Mutating a minibinder against a Microbacteriaceae TIR-like domain protein

The target is the putative nucleotide-binding protein containing a TIR-like domain, from Microbacteriaceae.

Target sequence: MTAPAAEQPASIFIVHGHDEAALNSIRIFVYKHTGIMPISLAEEAGRGQTIIEKFETYGVAASFVIVLLTPDDVGQTIGSHQAGTEPNARARQNVVLELGYFIGKIGRENIVVVDADVERPSDLAGLSYVEYPGSNWKDALRTELDAAGLISA

Starting binder: GEEEKLKEFISEGPNSRIYFVEFVFYNFVEGGGSYYDFFSQEDFEFKSIEDLIEKVKEAIYFVKNKSNLDEDDAEDLLEILEDLLEELEEAEQ

Every structure described here, and every gain, loss or lack of change in binding, is a computational estimate rather than a measurement.

1. The first design puts F23N, F38V and I80Y into the starting binder. F23, on helix 2, rests against target R27, I28 and M37, and I80, on helix 4, against target Y31 and K32, while loop residue F38 has no consistent partner. The design is predicted to bind worse, and the start remains the running best. No reliable complex emerges. Trading a broad nonpolar ring for a small amide at 23 is a plausible cause, but the mutations cannot be separated.

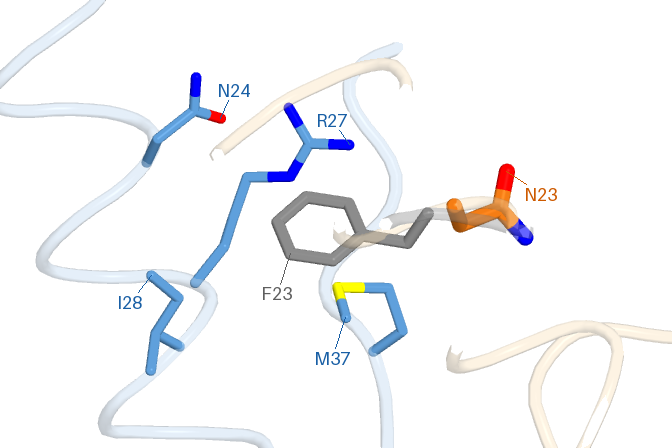
F23N overlaid on the earlier pose, with the old side chain gray, the new one orange and target N24, R27, I28 and M37 blue. Here and below, any dashes link polar atoms that lie close in one sampled model; some don't hold up in repeat predictions, and the text doesn't count them.

2. D37S changes a loop residue that grazes target R47, and L77K changes a helix 4 leucine lying against target I28. This pair is predicted to bind far worse. The binder cannot be placed with confidence, possibly because lysine brings a charge to a hydrophobic contact where water cannot easily reach it.

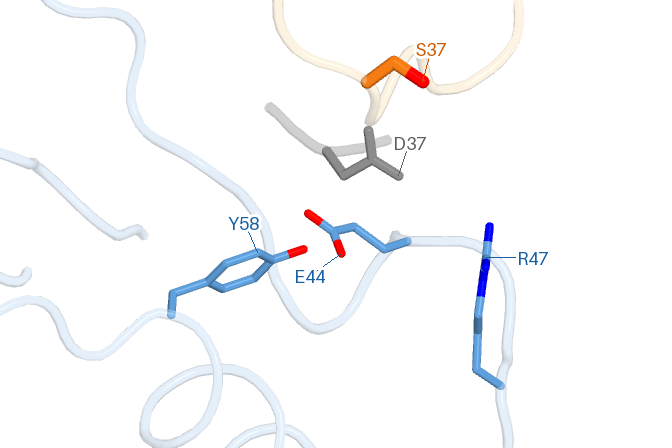
D37S overlaid on the earlier pose, near target E44, R47 and Y58.

3. Next come F28S and D73N. F28, on helix 2, touches target N24, while D73, on helix 4, hydrogen bonds to target S25 and sits against S25 and I28. Predicted binding is far worse, with no trustworthy pose to inspect. Serine gives up most of the ring's surface, and neutral asparagine may accept a hydrogen bond less strongly than aspartate, so either could contribute.

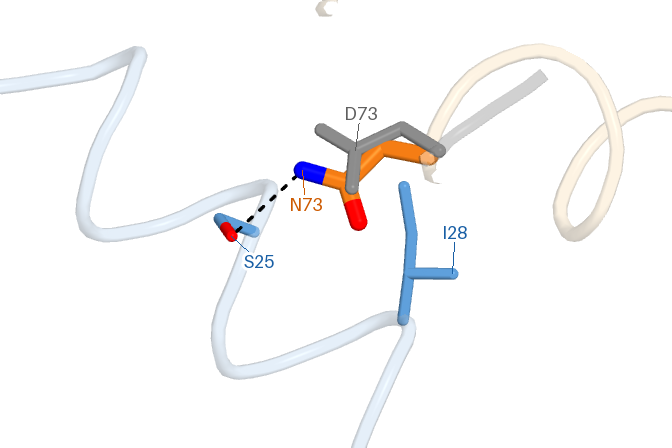
D73N beside target S25 and I28.

4. F23P and F28Y alter the rings facing target R27, I28 and M37 and target N24, respectively, and F39Y alters a loop residue with no lasting contact. The result is predicted to bind worse. The binder moves, P23 loses contact and Y28 only brushes target N24. Binder P14 gives up its backbone hydrogen bond to target M37, although D73 gains a salt bridge to target K138. Proline probably costs both packing and helix stability.

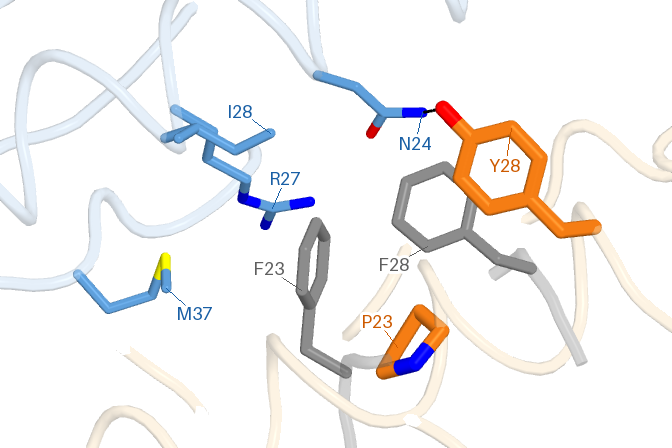
F28Y and F23P with target N24, R27, I28 and M37.

5. F38Y, at a loop position without a regular partner, is paired with L77K, at the leucine touching target I28. This design is predicted to bind far worse and yields no dependable complex. L77K has now fared badly with different companions, which suggests that target I28 needs a nonpolar neighbour here.

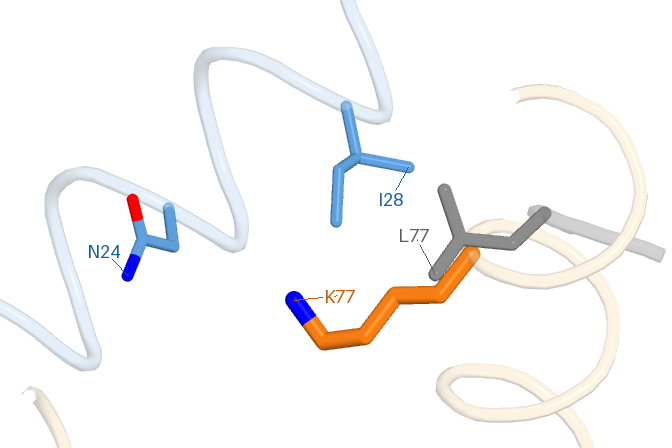
L77K near target N24 and I28.

6. R17K replaces a helix 2 arginine that skims target Y31, and Y36P replaces a loop tyrosine resting on target E44. The design is predicted to bind better and becomes the running best, so both mutations carry forward. K17 and P36 touch those same partners only lightly, and binder N15 stops packing against target I36. The contacts do not explain the gain, though proline might help by stiffening the loop.

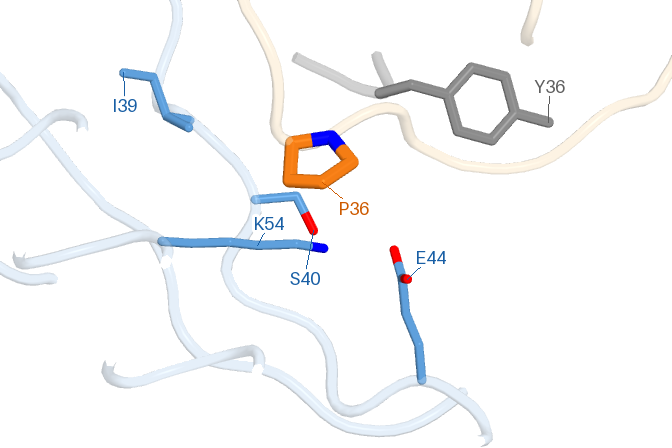
Y36P near target I39, S40, E44 and K54, with the old binder overlaid on the new pose.

7. This design combines D37M, D73Y and I80L. D37 currently has no stable contact, D73 hydrogen bonds to target S25, and I80 lies against target Y31 and K32. It is predicted to bind worse than the running best. M37 finds no partner and L80 keeps the old ones. Y73 spreads over target N24, S25 and I28 without the hydrogen bond, while binder F28 loses target N24 and I28, so the tyrosine may be crowding it out.

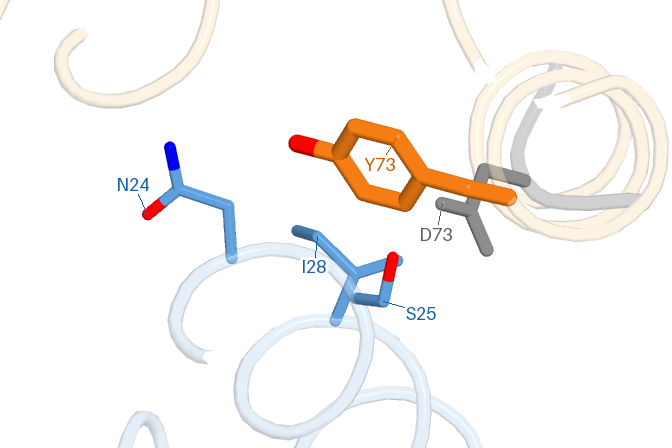
D73Y with target N24, S25 and I28.

8. N15Y, F23W and N27P come together. Loop residue N15 grazes target P9 and G35, F23 covers target N24, R27, I28 and M37, and N27, on helix 2, hydrogen bonds to target N24. Binding is predicted to be far worse. In a shifted pose, Y15 and P27 have no steady partners, and W23 makes a backbone hydrogen bond to target R27 in place of the old packing. A proline and a larger ring in one helix probably disturb how it seats.

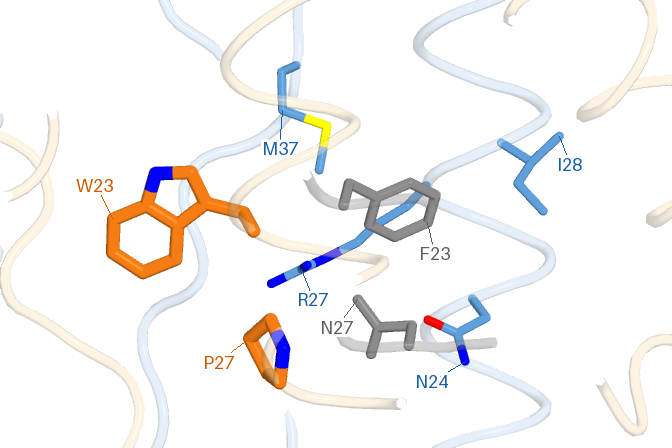
F23W and N27P with target N24, R27, I28 and M37.

9. Here the mutations are F20Y, F23A and Y35F. F20, on helix 2, contacts target Y31 and M37, F23 covers the neighbouring patch around target I28, and loop residue Y35 brushes target R27 and S40. The combination is predicted to bind far worse. Y20 keeps its partners, and F35 packs against target R27 and M37 and makes a backbone hydrogen bond to target E43. A23 has no lasting contact, so the missing ring is the likeliest cost.

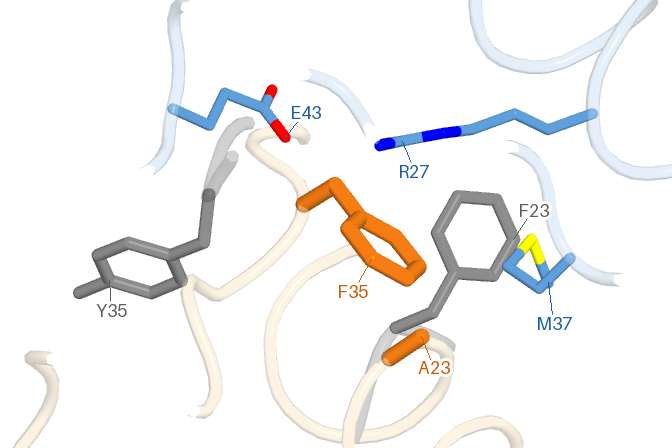
Y35F and F23A near target R27, M37 and E43, with the old binder overlaid on the new pose.

10. S16N, Y35F and I49L change a helix 2 serine that skims target Y31, the loop tyrosine near target R27 and S40, and a helix 3 residue with no regular target contact. This design is predicted to bind better, and all three mutations enter the running best. As the pose adjusts, N16 packs against target I36 and hydrogen bonds to the backbone of target M37, partners that binder P14 loses. F35 meets target E43, and L49 stays out of contact. Asparagine's longer polar reach may help, but its effect is not isolated.

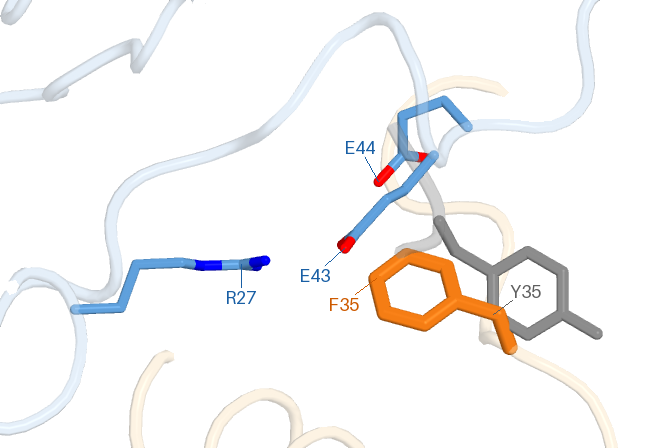
Y35F near target R27, E43 and E44, with the old binder overlaid on the new pose.

11. F35L replaces the ring on target E43, and I80Q replaces the isoleucine on target Y31 and K32. Together they are predicted to bind far worse. L35 moves to target L23 and R27, and in the altered pose binder F28 leaves target I28 and binder F38 leaves target I39. Q80 keeps its neighbours, but its amide probably suits an aromatic ring and a lysine's hydrocarbon stem less well than isoleucine does.

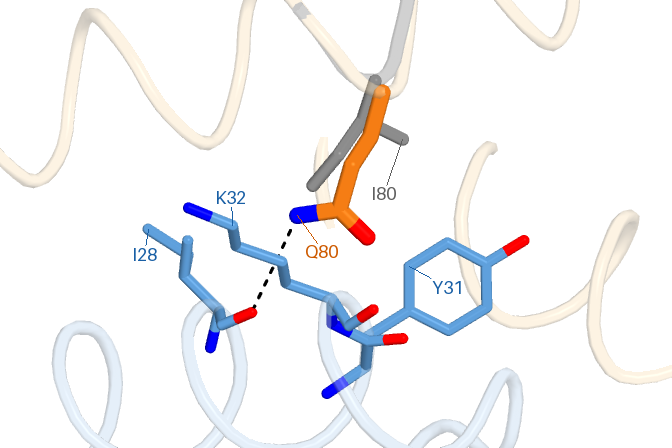
I80Q with target I28, Y31 and K32.

12. F23W changes the ring on target N24, R27, I28 and M37. F38M changes a residue that now rests on target I39 and makes a backbone hydrogen bond to target E44. The prediction is for worse binding. W23 keeps the same partners, but the binder shifts and M38 disengages. The loosened loop, tryptophan's bulk or both could be responsible.

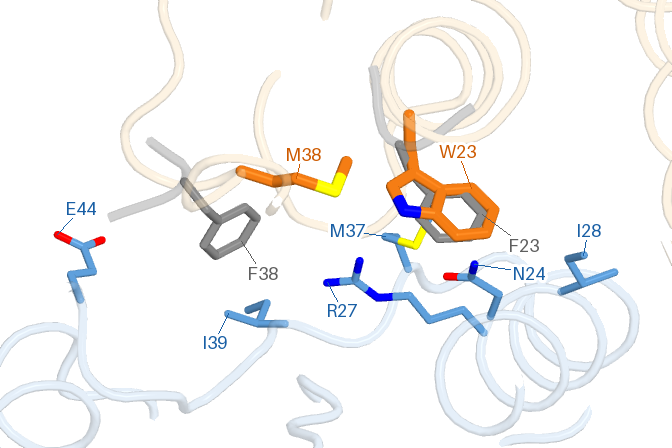
F23W and F38M with target N24, R27, I28, M37, I39 and E44.

13. Y19F and F23V both fall on helix 2, where Y19 touches target M37 and hydrogen bonds to target E44, and F23 spans target N24, R27, I28 and M37. This design is predicted to bind worse. V23 reaches only target M37, and F19 meets target M37 and I39 without the hydrogen bond. The pose changes, and binder N16 loses its bond to the target backbone. Both the lost hydroxyl and valine's short reach plausibly matter.

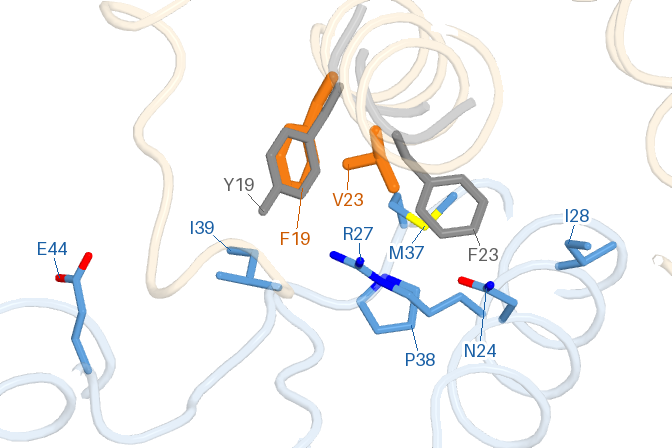
F23V and Y19F among target residues including R27, I28, M37, I39 and E44.

14. D37S and S40A are both loop mutations. D37 now touches target A45 and sits close to the like-charged target E44, while binder S40 has no steady partner. The pair is predicted to bind better and is kept in the running best. S37 hydrogen bonds to target E44, binder Y19 gains a hydrogen bond to target R27, and A40 remains unengaged. Replacing repulsion with a hydrogen bond is the likely benefit. This also points further toward L77K as the problem in design 2, although the background differs.

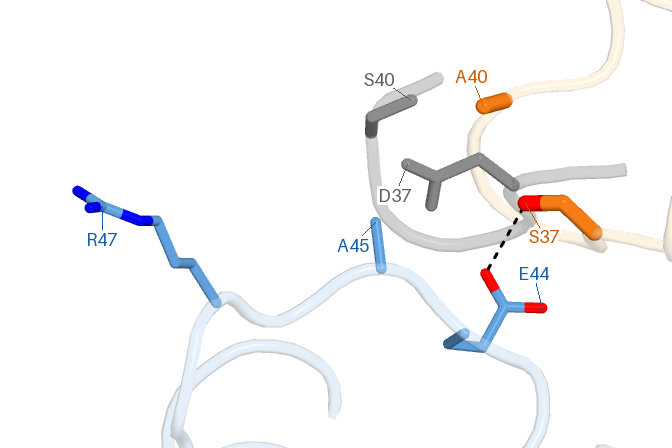
D37S and S40A near target E44, A45 and R47.

15. F38L changes the ring on target I39, and D73V changes the aspartate that hydrogen bonds to target S25 and touches target I28. Predicted binding is far worse. L38 still meets target I39, but binder positions 38 and 39 lose their backbone hydrogen bonds to target E44. V73 merely rests against target S25. The loss may reflect polar anchors giving way in both the loop and helix 4.

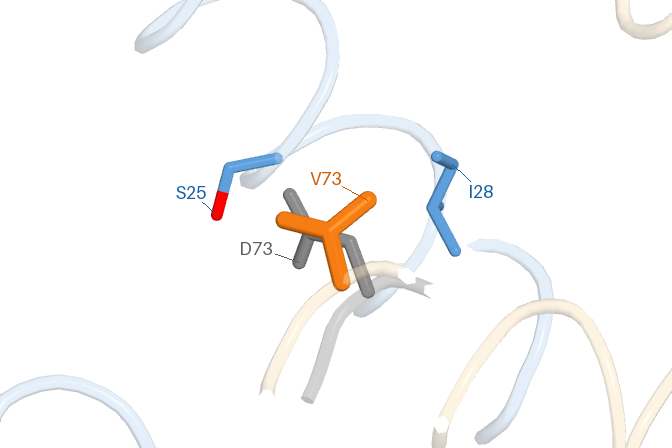
D73V beside target S25 and I28.

16. P36N replaces the proline that lightly touches target E43 and E44, and S37K replaces the serine bonded to target E44. The design is predicted to bind far worse. N36 only grazes target S40, and K37 forms no lasting contact despite the acidic residues nearby. The binder shifts, with F35 losing target E43 and F38 its backbone bond to target E44. Loop shape seems to matter more here than adding an opposite charge.

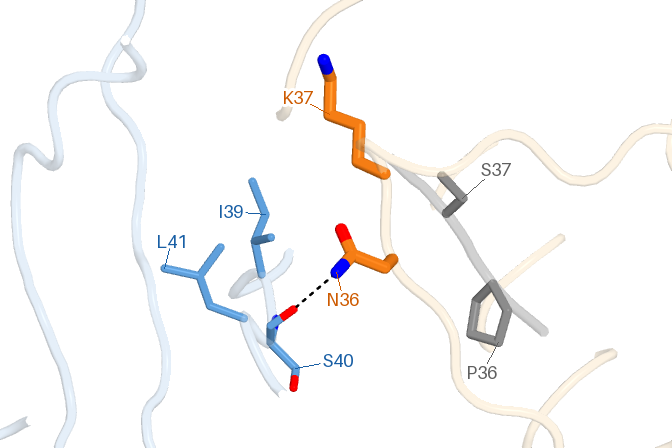
P36N and S37K near target I39, S40 and L41, with the old binder overlaid on the new pose.

17. N27F changes the asparagine bonded to target N24. F39R changes a ring that now lies against target I39, E44 and Y58, with a backbone hydrogen bond to E44. This pair is predicted to bind far worse. F27 packs against target N24 and R27 without the hydrogen bond, and R39 has no stable partner. In the new pose binder S37 gains contacts, but N16 loses target I36 and M37. Arginine is probably a poor substitute on a largely nonpolar patch, though N27F may share the cost.

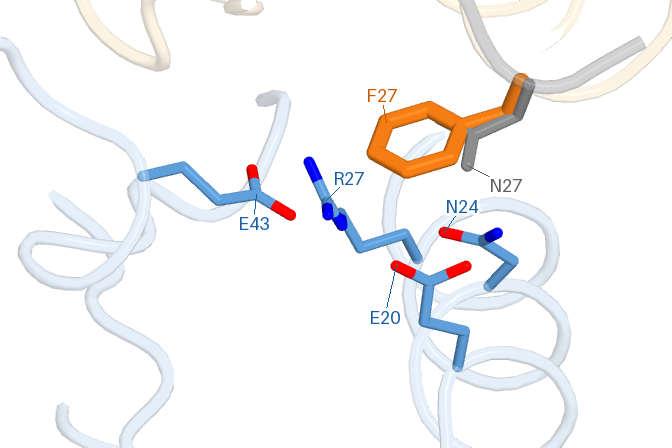
N27F with target E20, N24, R27 and E43.

The overall best is design 14, which carries S16N, R17K, Y35F, Y36P, D37S, S40A and I49L. It is predicted to bind far better than the start, and its interface is modelled with confidence.

Final binder: GEEEKLKEFISEGPNNKIYFVEFVFYNFVEGGGSFPSFFAQEDFEFKSLEDLIEKVKEAIYFVKNKSNLDEDDAEDLLEILEDLLEELEEAEQ

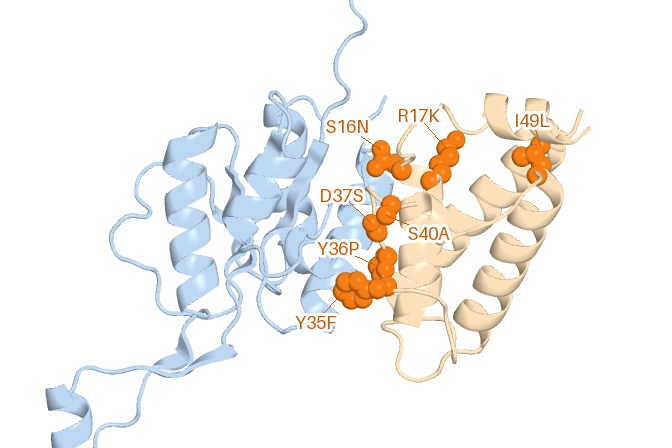
The final complex, with the target pale blue, the binder pale orange and side chains that differ from the start as orange spheres.

Against this target, the predictions favor a nonpolar centre bordered by well-placed polar groups. Because mutations always come in combination, preferences at single positions are inferences. Binder F20, F23 and F28 on helix 2, with L77 and I80 on helix 4, cover the patch formed by target I28, Y31 and M37. Phenylalanine looks best matched at 23, since every design with a smaller, larger or polar replacement is predicted to bind worse.

Around that centre, the favored binder uses N16 to hydrogen bond to the backbone of target M37, Y19 to target R27 and the S40 backbone, N27 to target N24, and D73 to target S25. Its acidic D76 and E79 pair with target K32, and D72 with target K138, although these positions are never varied. In the binder's loop, the predictions favor F35 against target E43, proline at 36, a small neutral hydrogen bond donor at 37 facing target E44, and phenylalanines at 38 and 39 that cover target I39 and make backbone bonds to E44.

The predictions argue against charged or polar side chains at binder positions 39, 77 and 80, prolines at 23 or 27 in helix 2, either charge at 37, and giving up the aspartate at 73.